Fitting a minibinder to a VapC family toxin

The site on this target, a VapC family toxin from a Verrucomicrobiota type II toxin-antitoxin system, posed a problem of mixed chemistry. Acidic side chains and exposed backbone carbonyls lay beside small nonpolar patches. A binder had to cover those patches while replacing the hydrogen bonds that nearby polar groups would otherwise make with water.

Target sequence: MKSVAVRAWLLDTHALLWALYADRRLSPAAKRHIDGELPVYYATVSFWEIALKRGGKGFDFEIEDDWDIVIPRALEEAGIIRLDLEARDCRRMEDLPLHHRDPFDRMLAAQALRRRFGIVSRDTCFDGYGVVRGW

Starting binder, 63 residues: MSDYYSRDNPALRAAIARKLRRLIEMIASGDATPEDAAAYRRFPRWWRDIVPPSPAVEELLRE

Folding the sequences together gives this model.
């Protein structure tokens, strides 16, 4: 059923990286959303997630040491729009069910729900927040 | 890093043009939300220039 009209797509951190690096884990539907007629956003909280996971064992591919210059520039070149965190996004997060404790996923869901955005993500946890997931 | 996201890629350019035309049409028709207008403004100028809006739409985008 495609009756829910989202106004844009918000990329989660993995979808963002898989798109920029042409990783085959990005699904065909995700590619179509990114290349479609709706605006595509990324959240600046994804930079926080990148920093944490680069410092740990969480990434399965290399990201440049100067990623803080390279990735934002690539996103701009791709026409993927920056979404900054607002206090109202954080307030909206308080209304979400406590299904999962991942703060990055919860924040992305809050940002998307407040704006009627869908989320481009392979992670099915987003289905539990009532946000439209494109995968 | 993928070459697809080069500004010189015709397929990317076509995809961006579709997004810009849709936003411009929504602004012109009065269907745009403040967030739709903000989305348009956040595109770099070198993207926005591939589908320039009419003077009337430019006026509506003004602060």
């Amino acid at each position: 059923m495609k009756s829910v009209a989202v106004r844009a797509w918000l990329l989660d951190t993995h979808a963002l990286l898989w798109a920029l690096y042409a990783d085959r884990r990005l699904s065909p539907a995700a590619k179509r959303h990114i290349d479609g007629e709706l605006p595509v956003y990324y959240a600046t909280v994804s930079f926080w997630e990148i920093a944490l996971k680069r410092g740990g064992k969480g990434f399965d591919f290399e990201i440049e040491d100067d990623w803080d210059i390279v990735i934002p520039r690539a996103l701009e070149e791709a026409g993927i729009i920056r979404l900054d965190l607002e206090a109202r996004d954080c307030r909206r997060m308080e209304d979400l069910p406590l299904h999962h404790r991942d703060p990055f996923d919860r924040m992305l869901a809050a940002q998307a729900l407040r704006r009627r955005f869908g989320i481009v993500s392979r992670d099915t946890c987003f289905d539990g927040y009532g946000v439209v997931r494109g995968w | 890093m993928s070459d697809y996201y080069s500004r010189d890629n015709p397929a990317l350019r076509a995809a961006i043009a579709r997004k810009l035309r849709r936003l411009i049409e929504m602004i012109a028709s009065g269907d745009a939300t403040p967030e739709d207008a903000a989305a348009y403004r956040r595109f770099p100028r070198w993207w926005r220039d591939i589908v320039p809006p009419s003077p009337a739409v430019e006026e509506l985008l003004r602060e």

All structures and binding outcomes here were predicted from models of the complex, and none was measured.

At the start, the binder's N-terminal loop lay against target L20, Y21 and A22. Its first helix ran along target residues 34 to 39 and reached A78 and G79, while its second helix met target E76, E77 and I81. Each candidate was made from the best design so far, called the parent, and compared with it. Mutations always refer to the binder.

The first candidate carried R18H/L23S/F43D, and predicted affinity fell sharply. In the parent, binder R18 hydrogen-bonded to the backbone of target D35, L23 rested on target P39, and F43 covered target G79 and I81. The candidate could not be placed reliably, so its contacts were unknown. Putting small polar groups against nonpolar surface was a plausible cost, though no single mutation could be blamed.

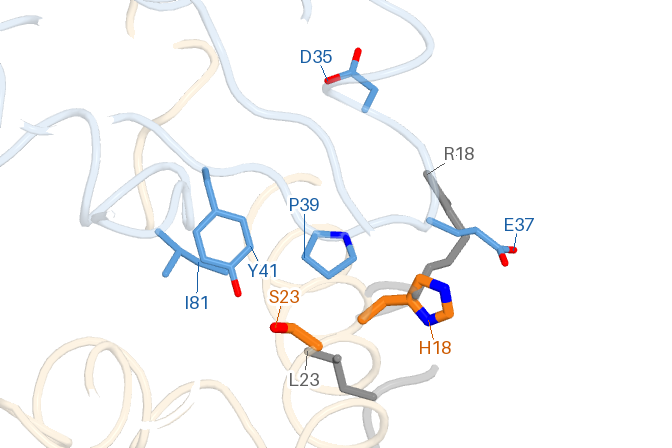
L23S and R18H near target D35, E37 and P39, with old side chains in gray, new ones in orange and target residues in blue. Here and below, any dashes link polar atoms that lie close in one sampled model; some don't hold up in repeat predictions, and the text doesn't count them.

L12F/L23M/W46R was predicted to improve binding. Binder F12 took over the contact with target A78, and M23 stayed on target P39. R46 touched target E77 but gave up the tryptophan's contact with E76, and binder R7 lost its hold on E77. A broader ring over the small alanine, or a positive charge near the glutamates, may have helped. All three mutations passed into the new parent.

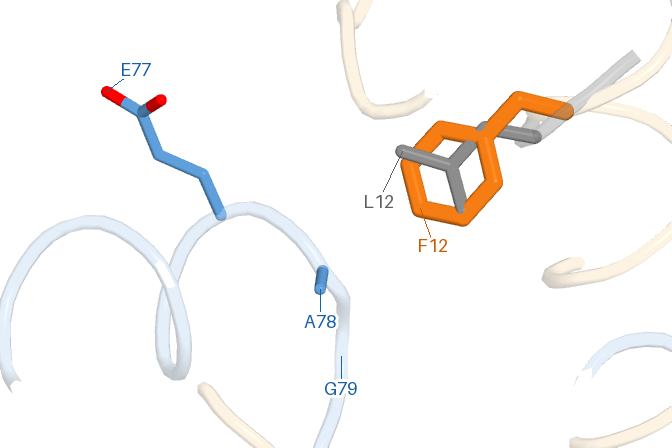
L12F beside target E77, A78 and G79.

With F12L/F43M/R46W, predicted affinity dropped steeply. Binder L12 left target A78 and only grazed E77, while W46 lay against E77. M43 kept target I81 but no longer covered G79. Binder R7 regained its salt bridge to target E77, evidently without making up the loss. Since two reversions accompanied F43M, their effects could not be separated.

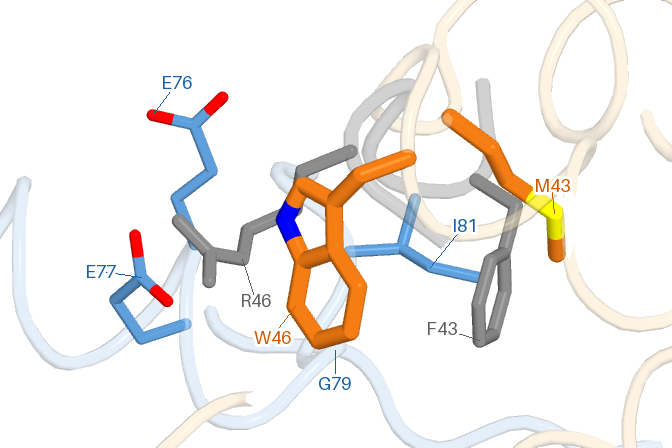
F43M and R46W with target E76, E77, G79 and I81.

D36E/W47F left predicted affinity about level. The longer binder E36 preserved the salt bridge to target R7. F47, lacking tryptophan's ring NH, exchanged a hydrogen bond to the backbone of target E77 for packing against E77 and G79. That bond therefore seemed replaceable, but the parent was retained.

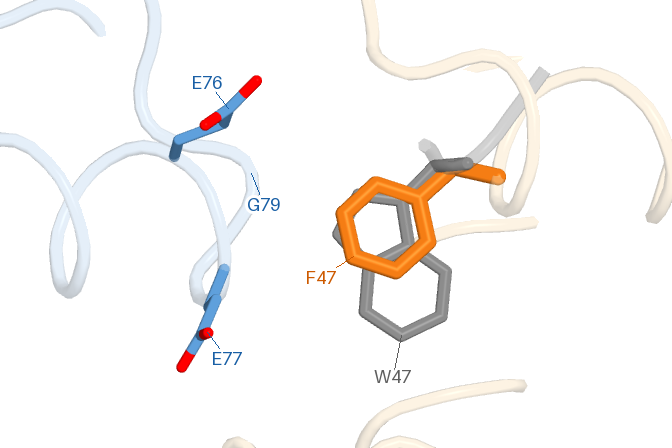
W47F next to target E76, E77 and G79.

Y5V/E35Q was predicted to impair binding severely. Binder V5 still touched target A78, as the tyrosine had, and Q35 merely brushed target Y41, R115 and their neighbors. Elsewhere, binder K19 lost its hydrogen bond to the backbone of target L38. Less bulk at position 5 or the missing charge near target R115 might have mattered, but the contacts gave no clear explanation.

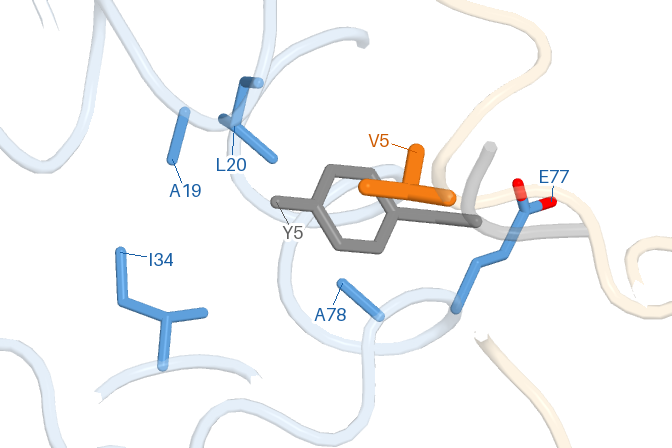
Y5V among target A19, L20, I34 and A78.

For I16M/K19G/E35Y, predicted affinity fell a long way, and no dependable binding arrangement emerged. Binder I16 and E35 had made only faint contacts in the parent. K19, however, had hydrogen-bonded to the backbones of target I34, G36 and L38. A lysine ammonium group can serve several carbonyls at once, whereas glycine has no side chain and also destabilizes helices, making K19G the likeliest cause.

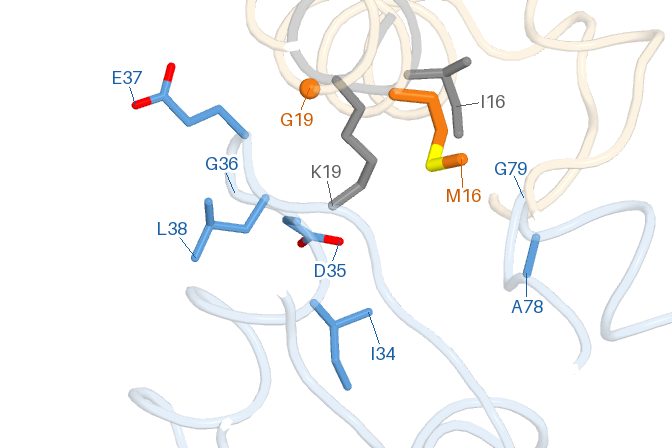
K19G and I16M laid onto the parent's pose, near target I34, G36, L38 and G79.

The next candidate, E35D/F43M, was predicted to impair binding greatly. Binder D35 formed a salt bridge to target R115 that the glutamate had lacked, but it also approached the like-charged target E86. M43 again held target I81 and uncovered G79. The recurrence suggested that a flat ring suited this spot better than a flexible chain, since glycine leaves the backbone open to close packing.

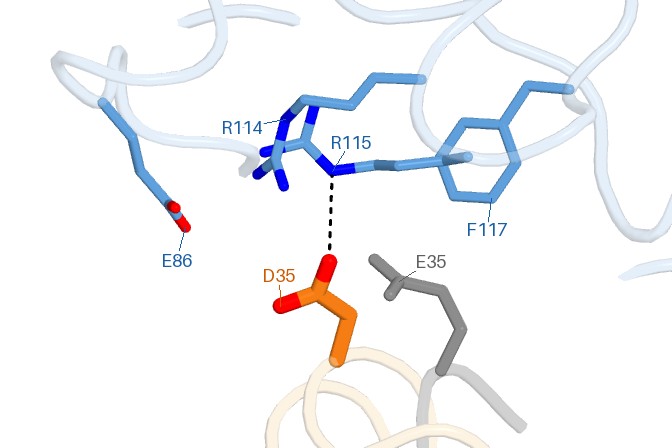
E35D near target E86, R115 and F117.

I16M/A39Q/F43K brought a large fall in predicted affinity. In the parent, binder I16 lightly touched target A78 and G79, A39 sat against target P39, and F43 spanned target G79 and I81. The candidate's placement was too uncertain to read. Glutamine may have crowded the proline, and lysine would have brought a charge to a nonpolar patch.

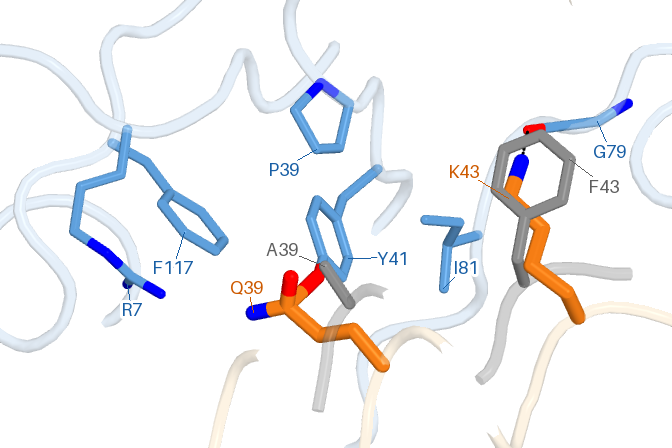
A39Q and F43K with target P39, Y41, G79 and I81.

Predicted affinity also fell heavily with R18F/M26F. Binder R18 had been in loose contact with target D35 and E37, and its replacement packed on E37. F26 made no lasting contact, where methionine had skimmed target R7. Removing a positive charge beside two acids could have been costly even without a fixed salt bridge.

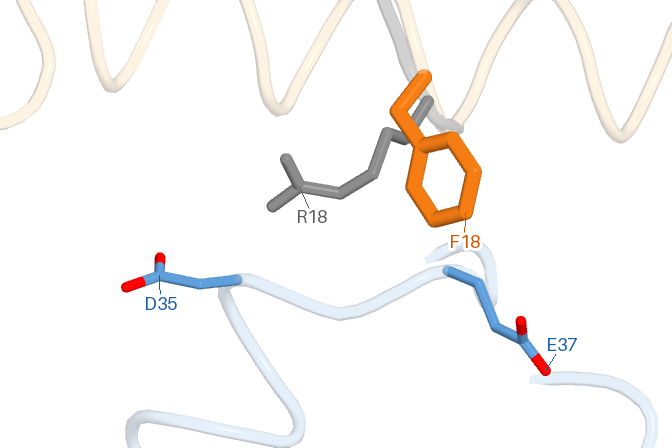
R18F beside target D35 and E37.

Y4Q/R22Q was predicted to weaken binding substantially. Binder Q4 traded tyrosine's packing on target D35 for hydrogen bonds to target K31 and the backbone of A19. Q22 scarcely reached target E37 and L38, where arginine had packed on both and formed a salt bridge with E37. The new hydrogen bonds apparently did not repay the lost packing and charge pairing.

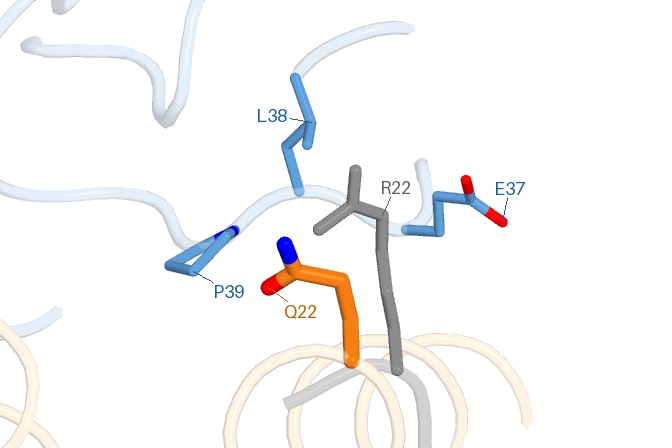
R22Q near target E37, L38 and P39.

Y5R/F12W made no appreciable difference to predicted affinity. Both residues kept contact with target A78 and extended to I34. Binder R5 added a salt bridge to target D35 and a hydrogen bond to the backbone of A19, while W12 bonded to the backbone of A78 and packed on D35. Binder Y4 lost its own contact with D35, which may have offset these gains, as might the cost of stripping water from polar groups. The parent stayed unchanged.

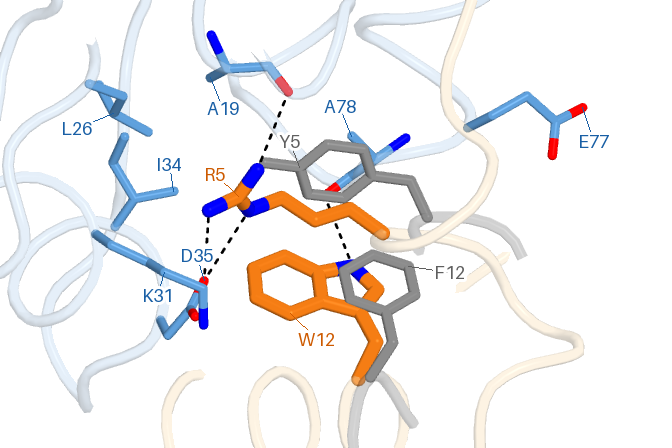
Y5R and F12W among target A19, I34, D35 and A78.

With A15S/W47F, predicted affinity rose. Binder A15 had hardly reached target D35 and G36, whereas S15 packed on D35 and hydrogen-bonded to its backbone. F47 again swapped the bond to target E77 for packing on E77 and G79. Because W47F had been neutral alongside D36E, the serine hydroxyl was the more likely source of the gain, although it was never tested alone. This candidate became the parent.

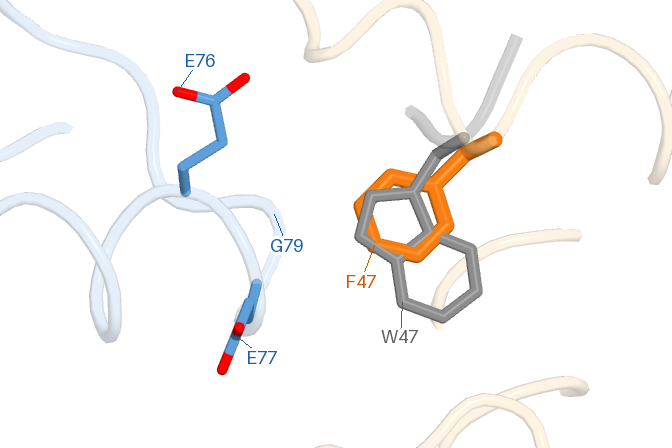
W47F against target E76, E77 and G79.

L20A/D36E was predicted to improve binding. Binder position 20 had no persistent target contact as either leucine or alanine, and E36 kept the aspartate's salt bridge to target R7. Nearby, the backbone of binder D31 gained a hydrogen bond to target R7, although binder E35 left target R115 and came close to E86. A small shift in the binder's seating was possible, but the contacts did not settle the cause. Both mutations were carried forward.

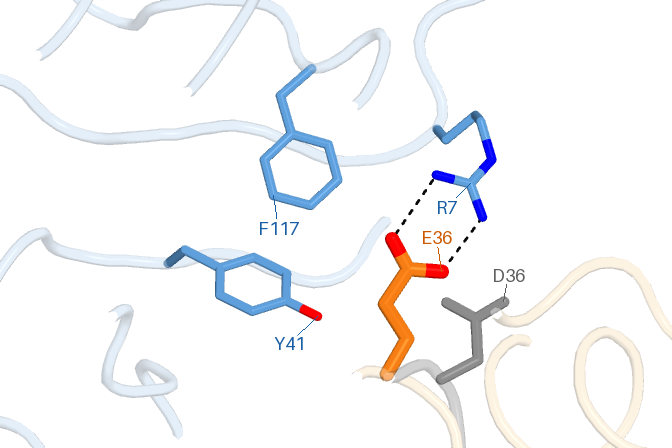
D36E near target R7, Y41 and F117, with the previous binder laid onto the new pose.

K19Y/E36R sent predicted affinity far down, and the model found no trustworthy pose. Tyrosine could hardly have reproduced the bonds from binder K19 to the backbones of target I34 and G36. Arginine at position 36 would have faced target R7 with a like charge in place of a salt bridge. Either could have disrupted the complex.

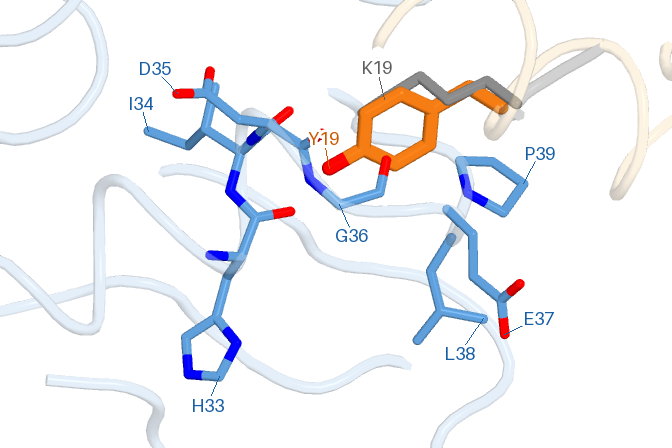
K19Y laid onto the parent's pose, beside target I34, G36, E37 and L38.

A large loss of predicted affinity followed S2L/E35K. Binder S2 had made a backbone-to-backbone hydrogen bond with target L20 and touched A22. L2 instead packed on target L20 and A74, and binder M1 lost those same contacts, suggesting that the leucine had displaced it. K35 rested on target I81, ending the close approach of like charges at E86, while binder R22 lost its salt bridge to target E37.

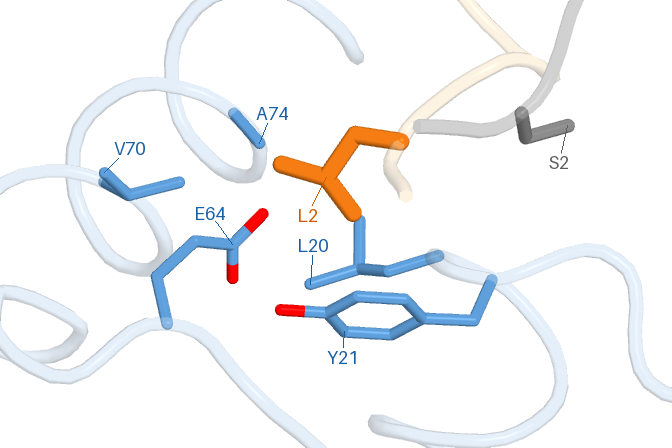
S2L near target L20, Y21 and A74, with the previous binder laid onto the new pose.

S15A/M23L, a return to two starting residues, was predicted to impair binding markedly. Binder A15 lost the hydrogen bond to the backbone of target D35. L23 still touched target P39, but binder Y40 lost its packing on target P39 and Y41 and its hydrogen bond to Y41. The result fitted a useful role for the serine, and methionine may also have helped seat Y40.

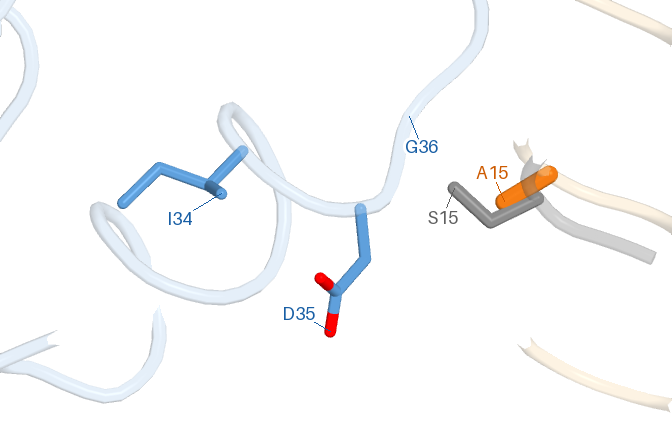
S15A beside target I34, D35 and G36.

Under M1L/R46E, predicted affinity fell sharply. Binder L1 kept methionine's contacts with target L20, Y21 and A74 and added V70. In the parent, binder R46 had come to pack on target E76, form a salt bridge with it and bond to its backbone, whereas E46 made no stable contact. Charge reversal beside target E76 and E77 was the more probable cause.

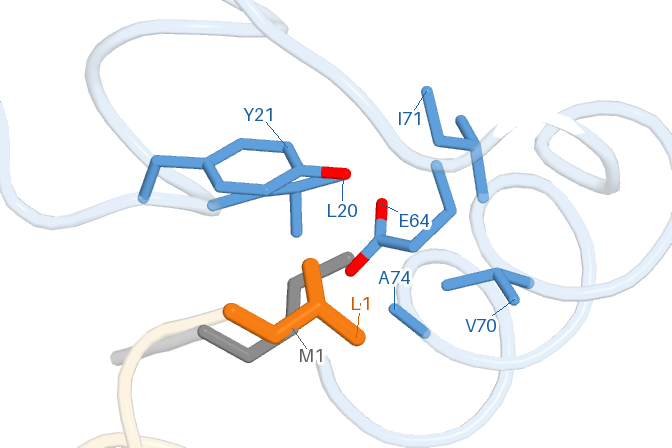
M1L among target L20, Y21, V70 and A74.

The best design overall carried L12F/A15S/L20A/L23M/D36E/W46R/W47F. Its predicted affinity was far above that of the starting binder, and its interface was modeled with confidence.

Final binder: MSDYYSRDNPAFRASIARKARRMIEMIASGDATPEEAAAYRRFPRRFRDIVPPSPAVEELLRE

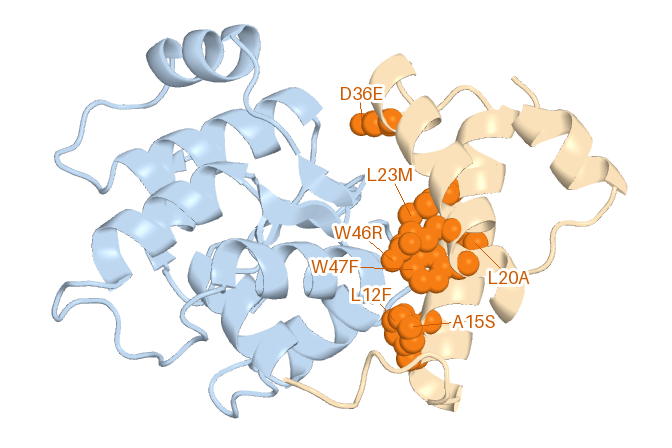
The final complex, with the target in pale blue, the binder in pale orange and side chains that differ from the start as orange spheres.

Since mutations always came in groups, the preferences at single positions remained inferences. Along target residues 34 to 38, the predictions favored hydrogen-bond donors and positive charge: a small hydroxyl at binder position 15, lysine at 19, and arginines at 18 and 22. They also favored arginine at binder 46 facing target E76, and an acid at binder 36 facing target R7.

For packing, they favored large side chains at binder 5 and 12 over target A78, aromatic rings at 43 and 47 over target G79, methionine at 23 on target P39, and tyrosine at 40 against target Y41. Binder M1 and S2 held the patch around target L20. The changes to avoid, by these predictions, were removing K19 or the ring of F43, crowding position 2, and placing like charges opposite target R7 or E76. Extra contacts alone did not ensure higher predicted affinity.